# Shaping a nanobody against a head-tail adaptor protein

The target is a head-tail adaptor protein from Alphaproteobacteria.

Target sequence: MALIFLDPGLLRRRVRLEAAVAVPDGSGGIRQSFGEVAELSAHVEPVSAEVQERFAAREGRVTHRVICRFRPDVVRGMAFVFQGRRLAIRTVHDPDESERFLVCRCEEEA

Starting nanobody, numbered sequentially rather than by an antibody scheme: QVQLVESGGALVQPGGSLRLSCAASGFIPNVFMNSWYRQAPGKEREWVAAIYVFNGKPSYEDSVKGRFTISRDDARNTVYLQMNSLKPEDTAVYYCARRARRGSIIYAYWGQGTQVTVSS

Modelled complex:
């Protein structure tokens, strides 16, 4: 899909944004846990097998594209949770640098 | 164990102002972003404002632009949210958060929340 134009009306899904939370492990270290940061409206689309092969050669495995309104708290290393599925955020970019939208390339985790 | 503590939540009339504060109980290394979220009754938690540490650039959710201002006081290790022209729809528990890097992993630190109620 060309990203010449994005319509906010296409952001029809509610997704949960998650980040790691550091929890003391009782031995002087920390263990990683995950927690909700916020809920937001997004467009979620699967990435075709042909496109997945191209991304795997360049950016690792990408299974989904998630589009949301611009916000600085959506960054690489977080995840979207959608219908019980966890979509790890691998890349984030503003498609036209206008601070209106973010395009997130995501890998579904088991 | 470091905690973030919000303060300044209150009951105010529409059109009023409040200043929320978020202080950390200790040092958190490698913080790169400070932010505010809110959760209204019956709703999920939503982003309100954020400020990057490295350049001080603020960002705001559309419904609060021009009314809310996020700022930092590094000497006091405190982040503020100045809320002006408050509306009933701003009623929520407000949470502050800080994001820190540890290697390739990004961690979020949260406060317990402070209640803001805007009503006649």

All structures and binding outcomes here are computed predictions, not laboratory measurements.

## CDR1, CDR3 and the target's strands

Problem: Would replacing M with I at position 33 in CDR1, and A with W at position 108 in CDR3, make the binder better?

Solution: Probably not; it looks far worse. Initially, binder M33 rests against target P72 and D73, while binder A108 shares a backbone hydrogen bond with target A20. The variant cannot be placed reliably on the target, so its contacts offer no explanation. The starting design remains the current lead.

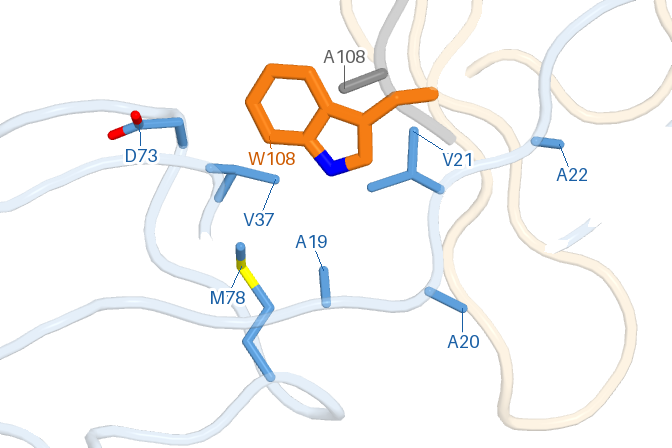
A to W at binder position 108, with the old side chain gray, the new one orange and target residues, including A20 and V37, blue. In every panel, a dashed line is a polar contact in that particular model; only those that persist from model to model count as bonds in the text.

Problem: Would R to K at position 99 plus A to W at position 108, both in CDR3, count as affinity maturation?

Solution: No, predicted affinity erodes sharply. Binder R99 touches target D73 and M78 and hydrogen-bonds to the D73 backbone; the variant has no dependable binding geometry. Both steps so far share W108, whose bulk might disturb the backbone pairing, but neither isolates it.

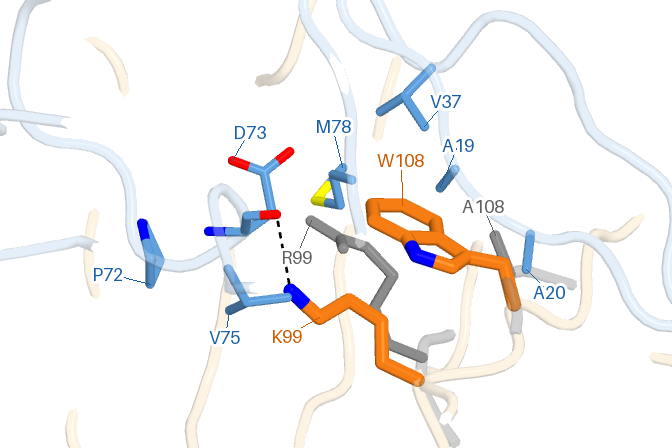
R to K at position 99 and A to W at position 108, near target A20, D73 and M78.

## Around the target's P72 loop

Problem: What does A to M at position 50, in CDR2, do to binding?

Solution: Predicted binding becomes weaker. Binder A50 only grazes target P72, and with methionine no convincing complex emerges. There may be too little room for a long side chain.

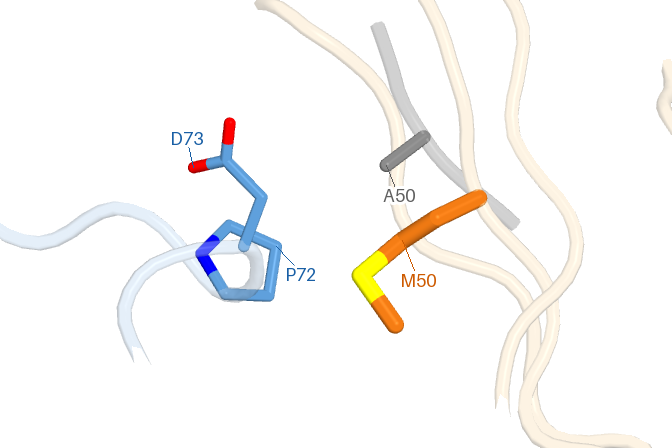
A to M at position 50, beside target P72 and D73.

Problem: Does Y to W at position 52 in CDR2, together with Y to D at position 107 in CDR3, hurt binding?

Solution: Yes, it is predicted to hurt. Either ring at binder position 52 lies against target P72. Binder Y107, however, covers target A20, V21, A22 and Q32, whereas aspartate only skims A20. Elsewhere, binder F32 gains target V75, but contacts with target I30, A38 and the E39 backbone disappear. A charge may suit the nonpolar stretch around target V21 poorly, although the two replacements cannot be judged separately.

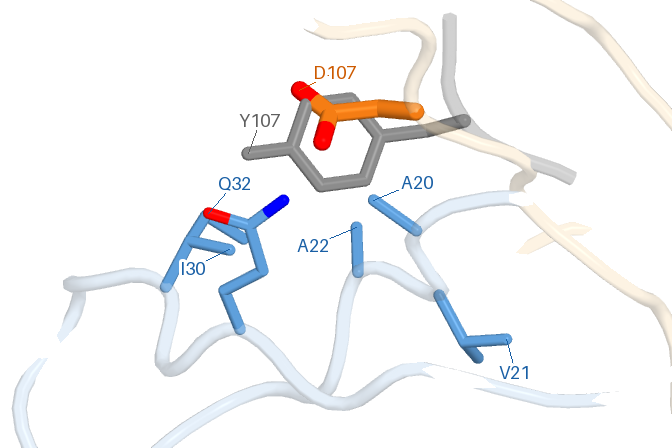
Y to D at position 107, with target A20, V21, A22 and Q32.

Problem: Would S to Q at position 59, in CDR2, improve the binder?

Solution: Probably not; predicted binding looks unchanged. Both neutral, polar side chains touch target P72, and the longer one finds no new partner. Binder R102 loses its contact with target I30 at no apparent cost.

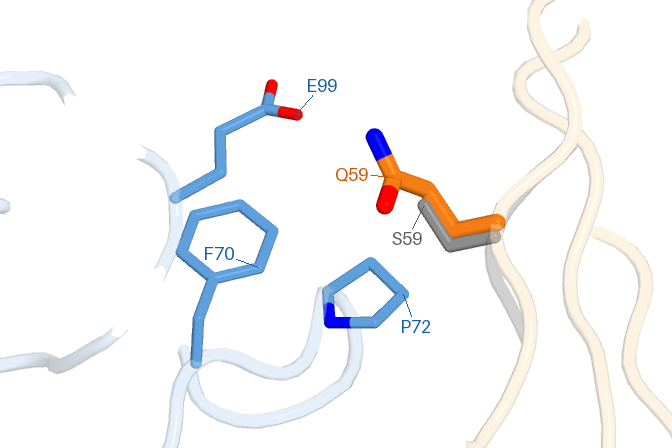
S to Q at position 59, near target F70, P72 and E99.

Problem: Is M to I at position 33, on its own, an affinity-maturing replacement?

Solution: No, it erodes computed affinity. Isoleucine keeps methionine's contact with target P72 but loses D73. Binder F32 picks up target V75, while binder R102 leaves target I30. Isoleucine branches close to the backbone, which may make it an awkward fit against this loop.

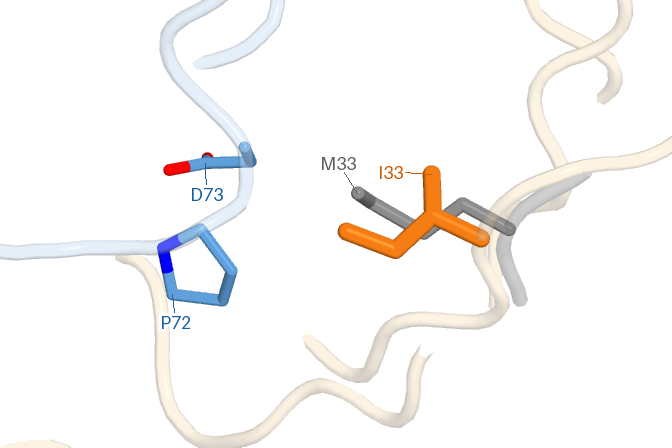
M to I at position 33, beside target P72 and D73.

Problem: What consequence does M to W at position 33 have for binding?

Solution: Modelled binding becomes much weaker. Methionine fits against target P72 and D73, but the tryptophan variant finds no trustworthy placement. Its rigid double ring is probably too large for the site.

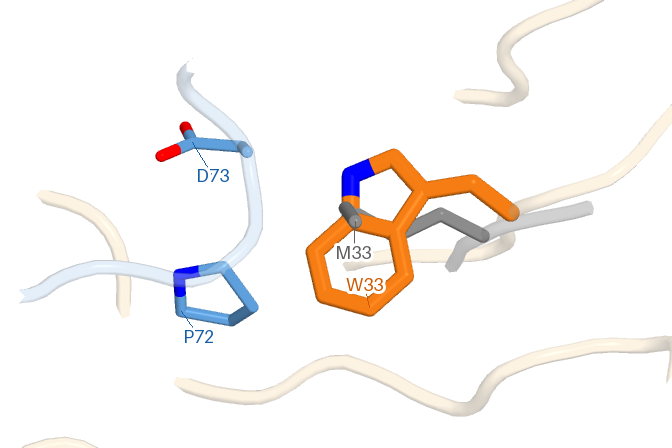
M to W at position 33, with target P72 and D73.

Problem: Does combining M to L at position 33 with Y to D at position 52 harm binding?

Solution: No, it is predicted to help, and this variant becomes the current lead. Leucine preserves the packing against target P72 and D73, while aspartate gives up tyrosine's contact with P72 and finds no lasting partner. Binder F32 gains target V75, and binder I106 loses its backbone hydrogen bond to target A20. Leucine branches farther out than isoleucine and is less flexible than methionine, which may suit the loop, but either replacement could be responsible.

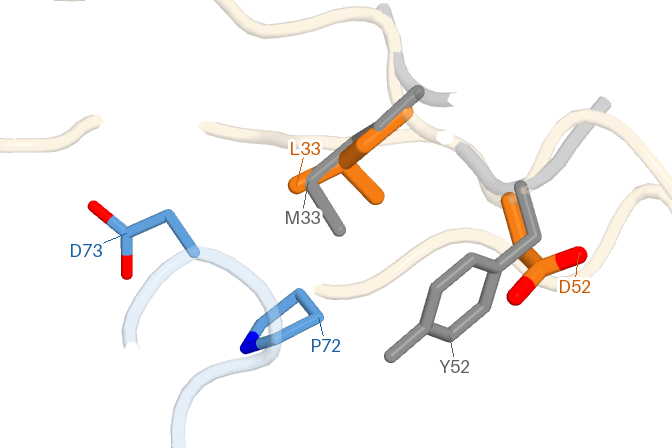
M to L at position 33 and Y to D at position 52, near target P72 and D73.

Problem: Would L to M at position 33, with S to K at position 59, make the current lead better?

Solution: Probably not; the prediction is far worse. Methionine touches target P72 and D73 just as leucine does. Lysine keeps serine's contact with target P72 and adds a salt bridge to target E99, while binder R102 slips off target I30. These contacts do not explain so large a drop, but they show that an extra salt bridge guarantees nothing.

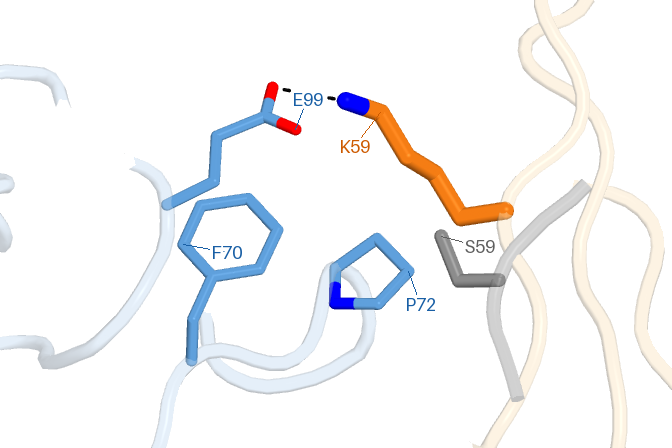
S to K at position 59, with target F70, P72 and E99.

## The edges of the interface

Problem: Would Y to H at position 107 mature affinity?

Solution: No, predicted affinity stays flat, and tyrosine is kept. Of tyrosine's target partners A20, V21, A22 and Q32, the smaller ring retains only A22. In the framework, binder R45 gains hydrogen bonds to the backbone of target E36 and V37, but binder E46 nears the like-charged target E39 and binder Q1 leaves target P24. Gains and losses may cancel.

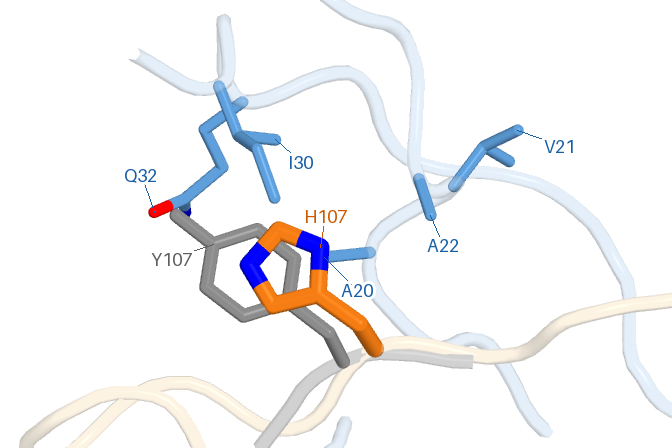
Y to H at position 107, beside target A20, V21, A22 and Q32.

Problem: How does F to S at position 54, in CDR2, affect binding?

Solution: Binding is predicted to strengthen, so S54 joins the current lead. Neither residue holds a steady contact with the target. Farther away, binder R45 gains hydrogen bonds to the backbone of target E36 and V37, and binder R102 loses target I30. The benefit may be indirect, since nothing local accounts for it.

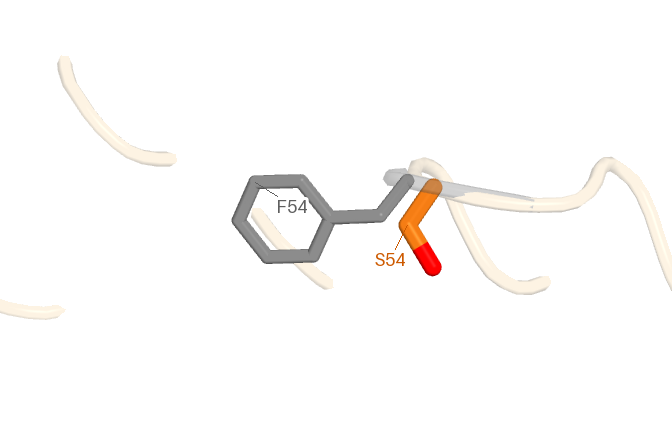
F to S at position 54, with no target residue close enough to draw.

## The target surface from P72 to M78

Problem: Does R to F at position 99 hurt binding?

Solution: No, it improves computed binding, and F99 is carried forward. Arginine hydrogen-bonds to the backbone of target D73 and touches M78; phenylalanine drops that bond and settles against target V37 and M78. Binder I106 recovers its backbone bond to target A20 and adds G77 and M78, though binder W47 loses target D73. This greasy patch appears to prefer a hydrophobic partner to a charged one.

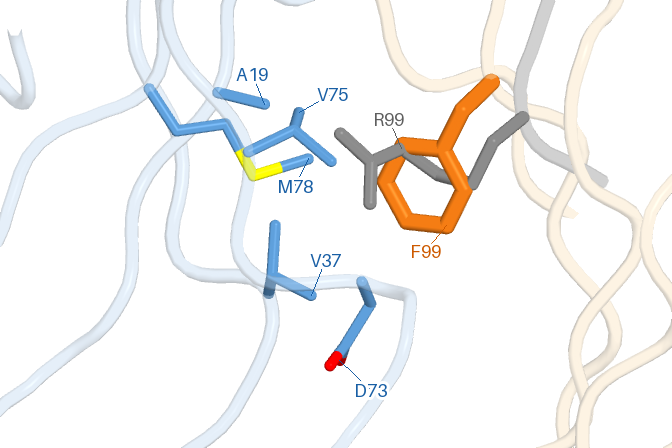
R to F at position 99, among target V37, D73 and M78.

Problem: Would A to R at position 50 make a better binder?

Solution: Probably not; it looks much worse. Where alanine hardly reaches target P72, arginine presses against it and hydrogen-bonds to its backbone. Meanwhile, binder L33 loses target P72 and D73, and binder Y37 loses target A38. Together with the methionine step, this suggests that a long side chain here crowds its neighbors.

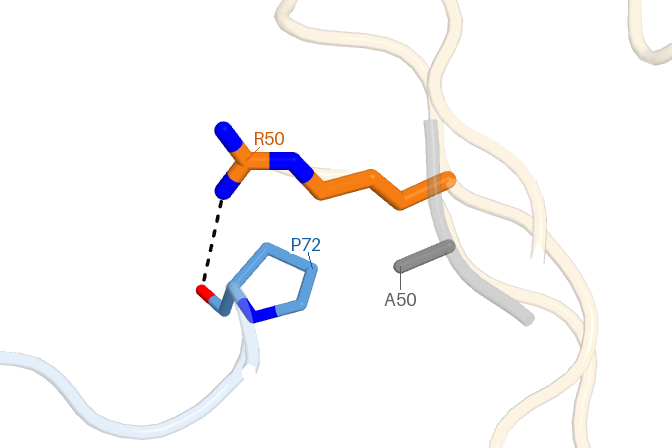
A to R at position 50, next to target P72.

Problem: Does I to T at position 106, in CDR3, qualify as affinity maturation?

Solution: No, expected affinity stays level, so isoleucine remains. Threonine keeps the backbone bond to target A20 and the packing against V75, G77 and M78, adding hydrogen bonds to the backbone of target R76 and G77. The new bonds may merely repay the cost of taking polar groups out of water.

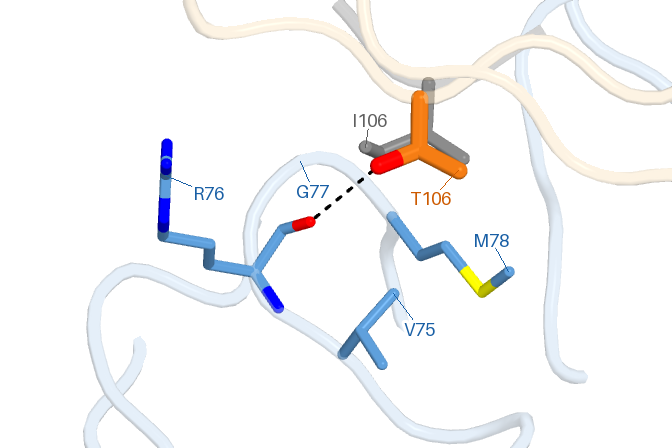
I to T at position 106, along target V75, R76, G77 and M78.

## CDR3 from tip to base

Problem: What follows for binding from S to E at position 104, in CDR3?

Solution: Very little; predicted binding is unchanged. Serine brushes target G77, whereas glutamate forms a salt bridge with target R76. Such pairs often add little when water competes for both charges, which may be the case here.

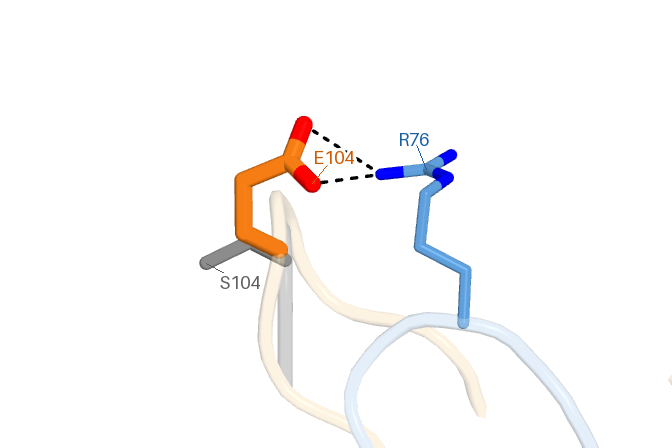
S to E at position 104, beside target R76.

Problem: Does R to W at position 102, in CDR3, impair binding?

Solution: No, modelled binding is essentially the same. In the current lead, arginine makes only glancing contact with target I30, and tryptophan finds no stable partner. There seems to be little here to lose.

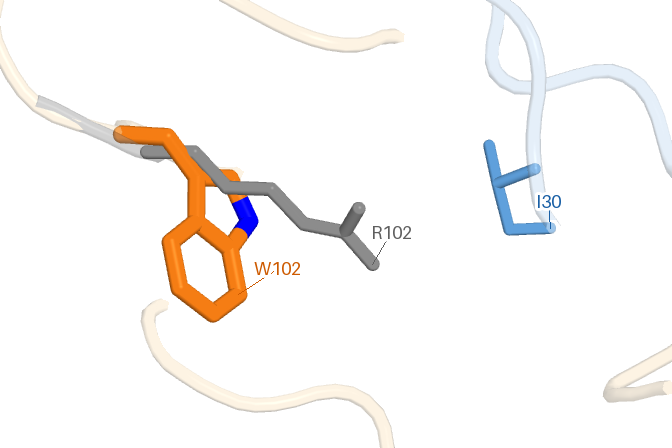
R to W at position 102, near target I30.

Problem: Would R to L at position 102 improve the binder?

Solution: Probably not; the prediction looks unchanged. Leucine could in principle pair with the hydrophobic target I30, but it replaces arginine's faint touch with no persistent contact. This position appears to contribute little.

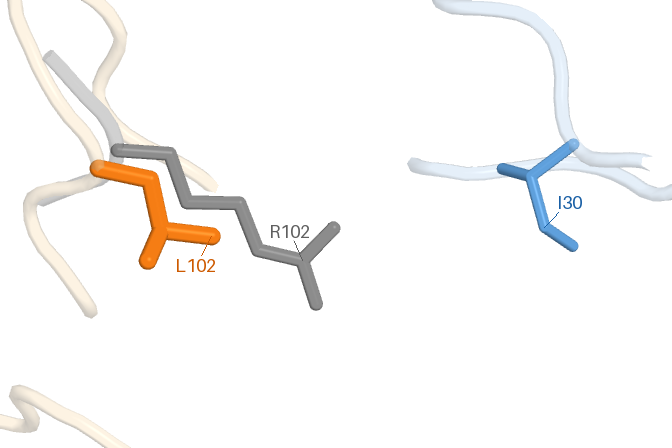
R to L at position 102, near target I30.

Problem: Would F to M at position 99 be an affinity-maturing replacement?

Solution: No, computed affinity holds steady, and phenylalanine stays. Methionine keeps the contact with target M78 but loses V37. Hydrophobic character next to target M78 may therefore matter more than an aromatic ring.

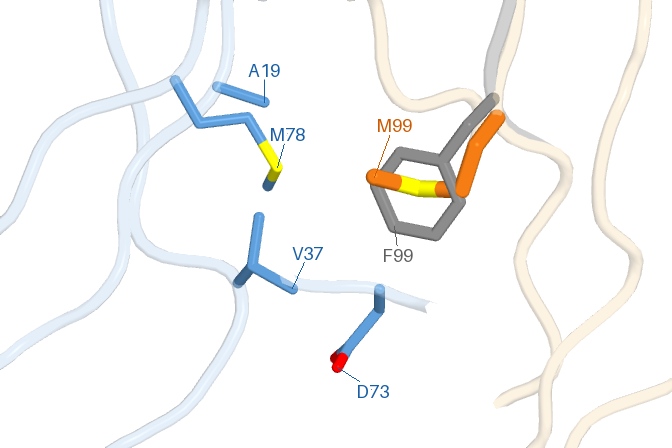
F to M at position 99, among target A19, V37, D73 and M78.

## The whole interface

The best design carries M to L at position 33, Y to D at position 52, F to S at position 54 and R to F at position 99. It is predicted to bind far better than the start, with a confidently modelled interface.

Final sequence: QVQLVESGGALVQPGGSLRLSCAASGFIPNVFLNSWYRQAPGKEREWVAAIDVSNGKPSYEDSVKGRFTISRDDARNTVYLQMNSLKPEDTAVYYCARFARRGSIIYAYWGQGTQVTVSS

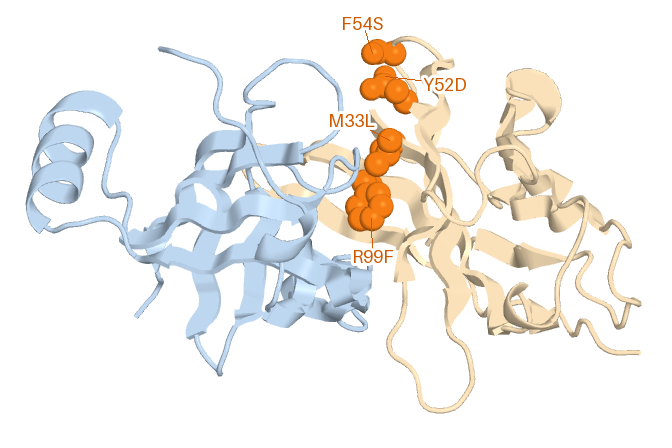
The final complex, with the target pale blue, the binder pale orange and side chains that differ from the start as orange spheres.

The predictions favor well-fitted hydrophobic side chains at the center of this interface. Against target P72 and D73, that means leucine at binder position 33, though its gain comes only in company with D52. Against target M78, it means phenylalanine or methionine at position 99. In CDR2, they favor a small alanine at 50 and serine over phenylalanine at 54.

In CDR3, the backbones of binder residues 106 and 108 pair with target A20. Position 106 accepts isoleucine or threonine, 107 accepts tyrosine or histidine, and 102 and 104 tolerate the replacements tried. Other binder contacts go untested by replacement: Y37, R45, W47 and W110 supply framework packing and hydrogen bonds, while K57 and D62 form salt bridges with target E99 and R69, respectively.

The predictions disfavor isoleucine or tryptophan at binder position 33 and long side chains at 50. Binder W108, D107 and K59 also deserve caution, although each appears only alongside another replacement. Overall, they favor preserving the fit around target P72 and M78 over adding hydrogen bonds or salt bridges.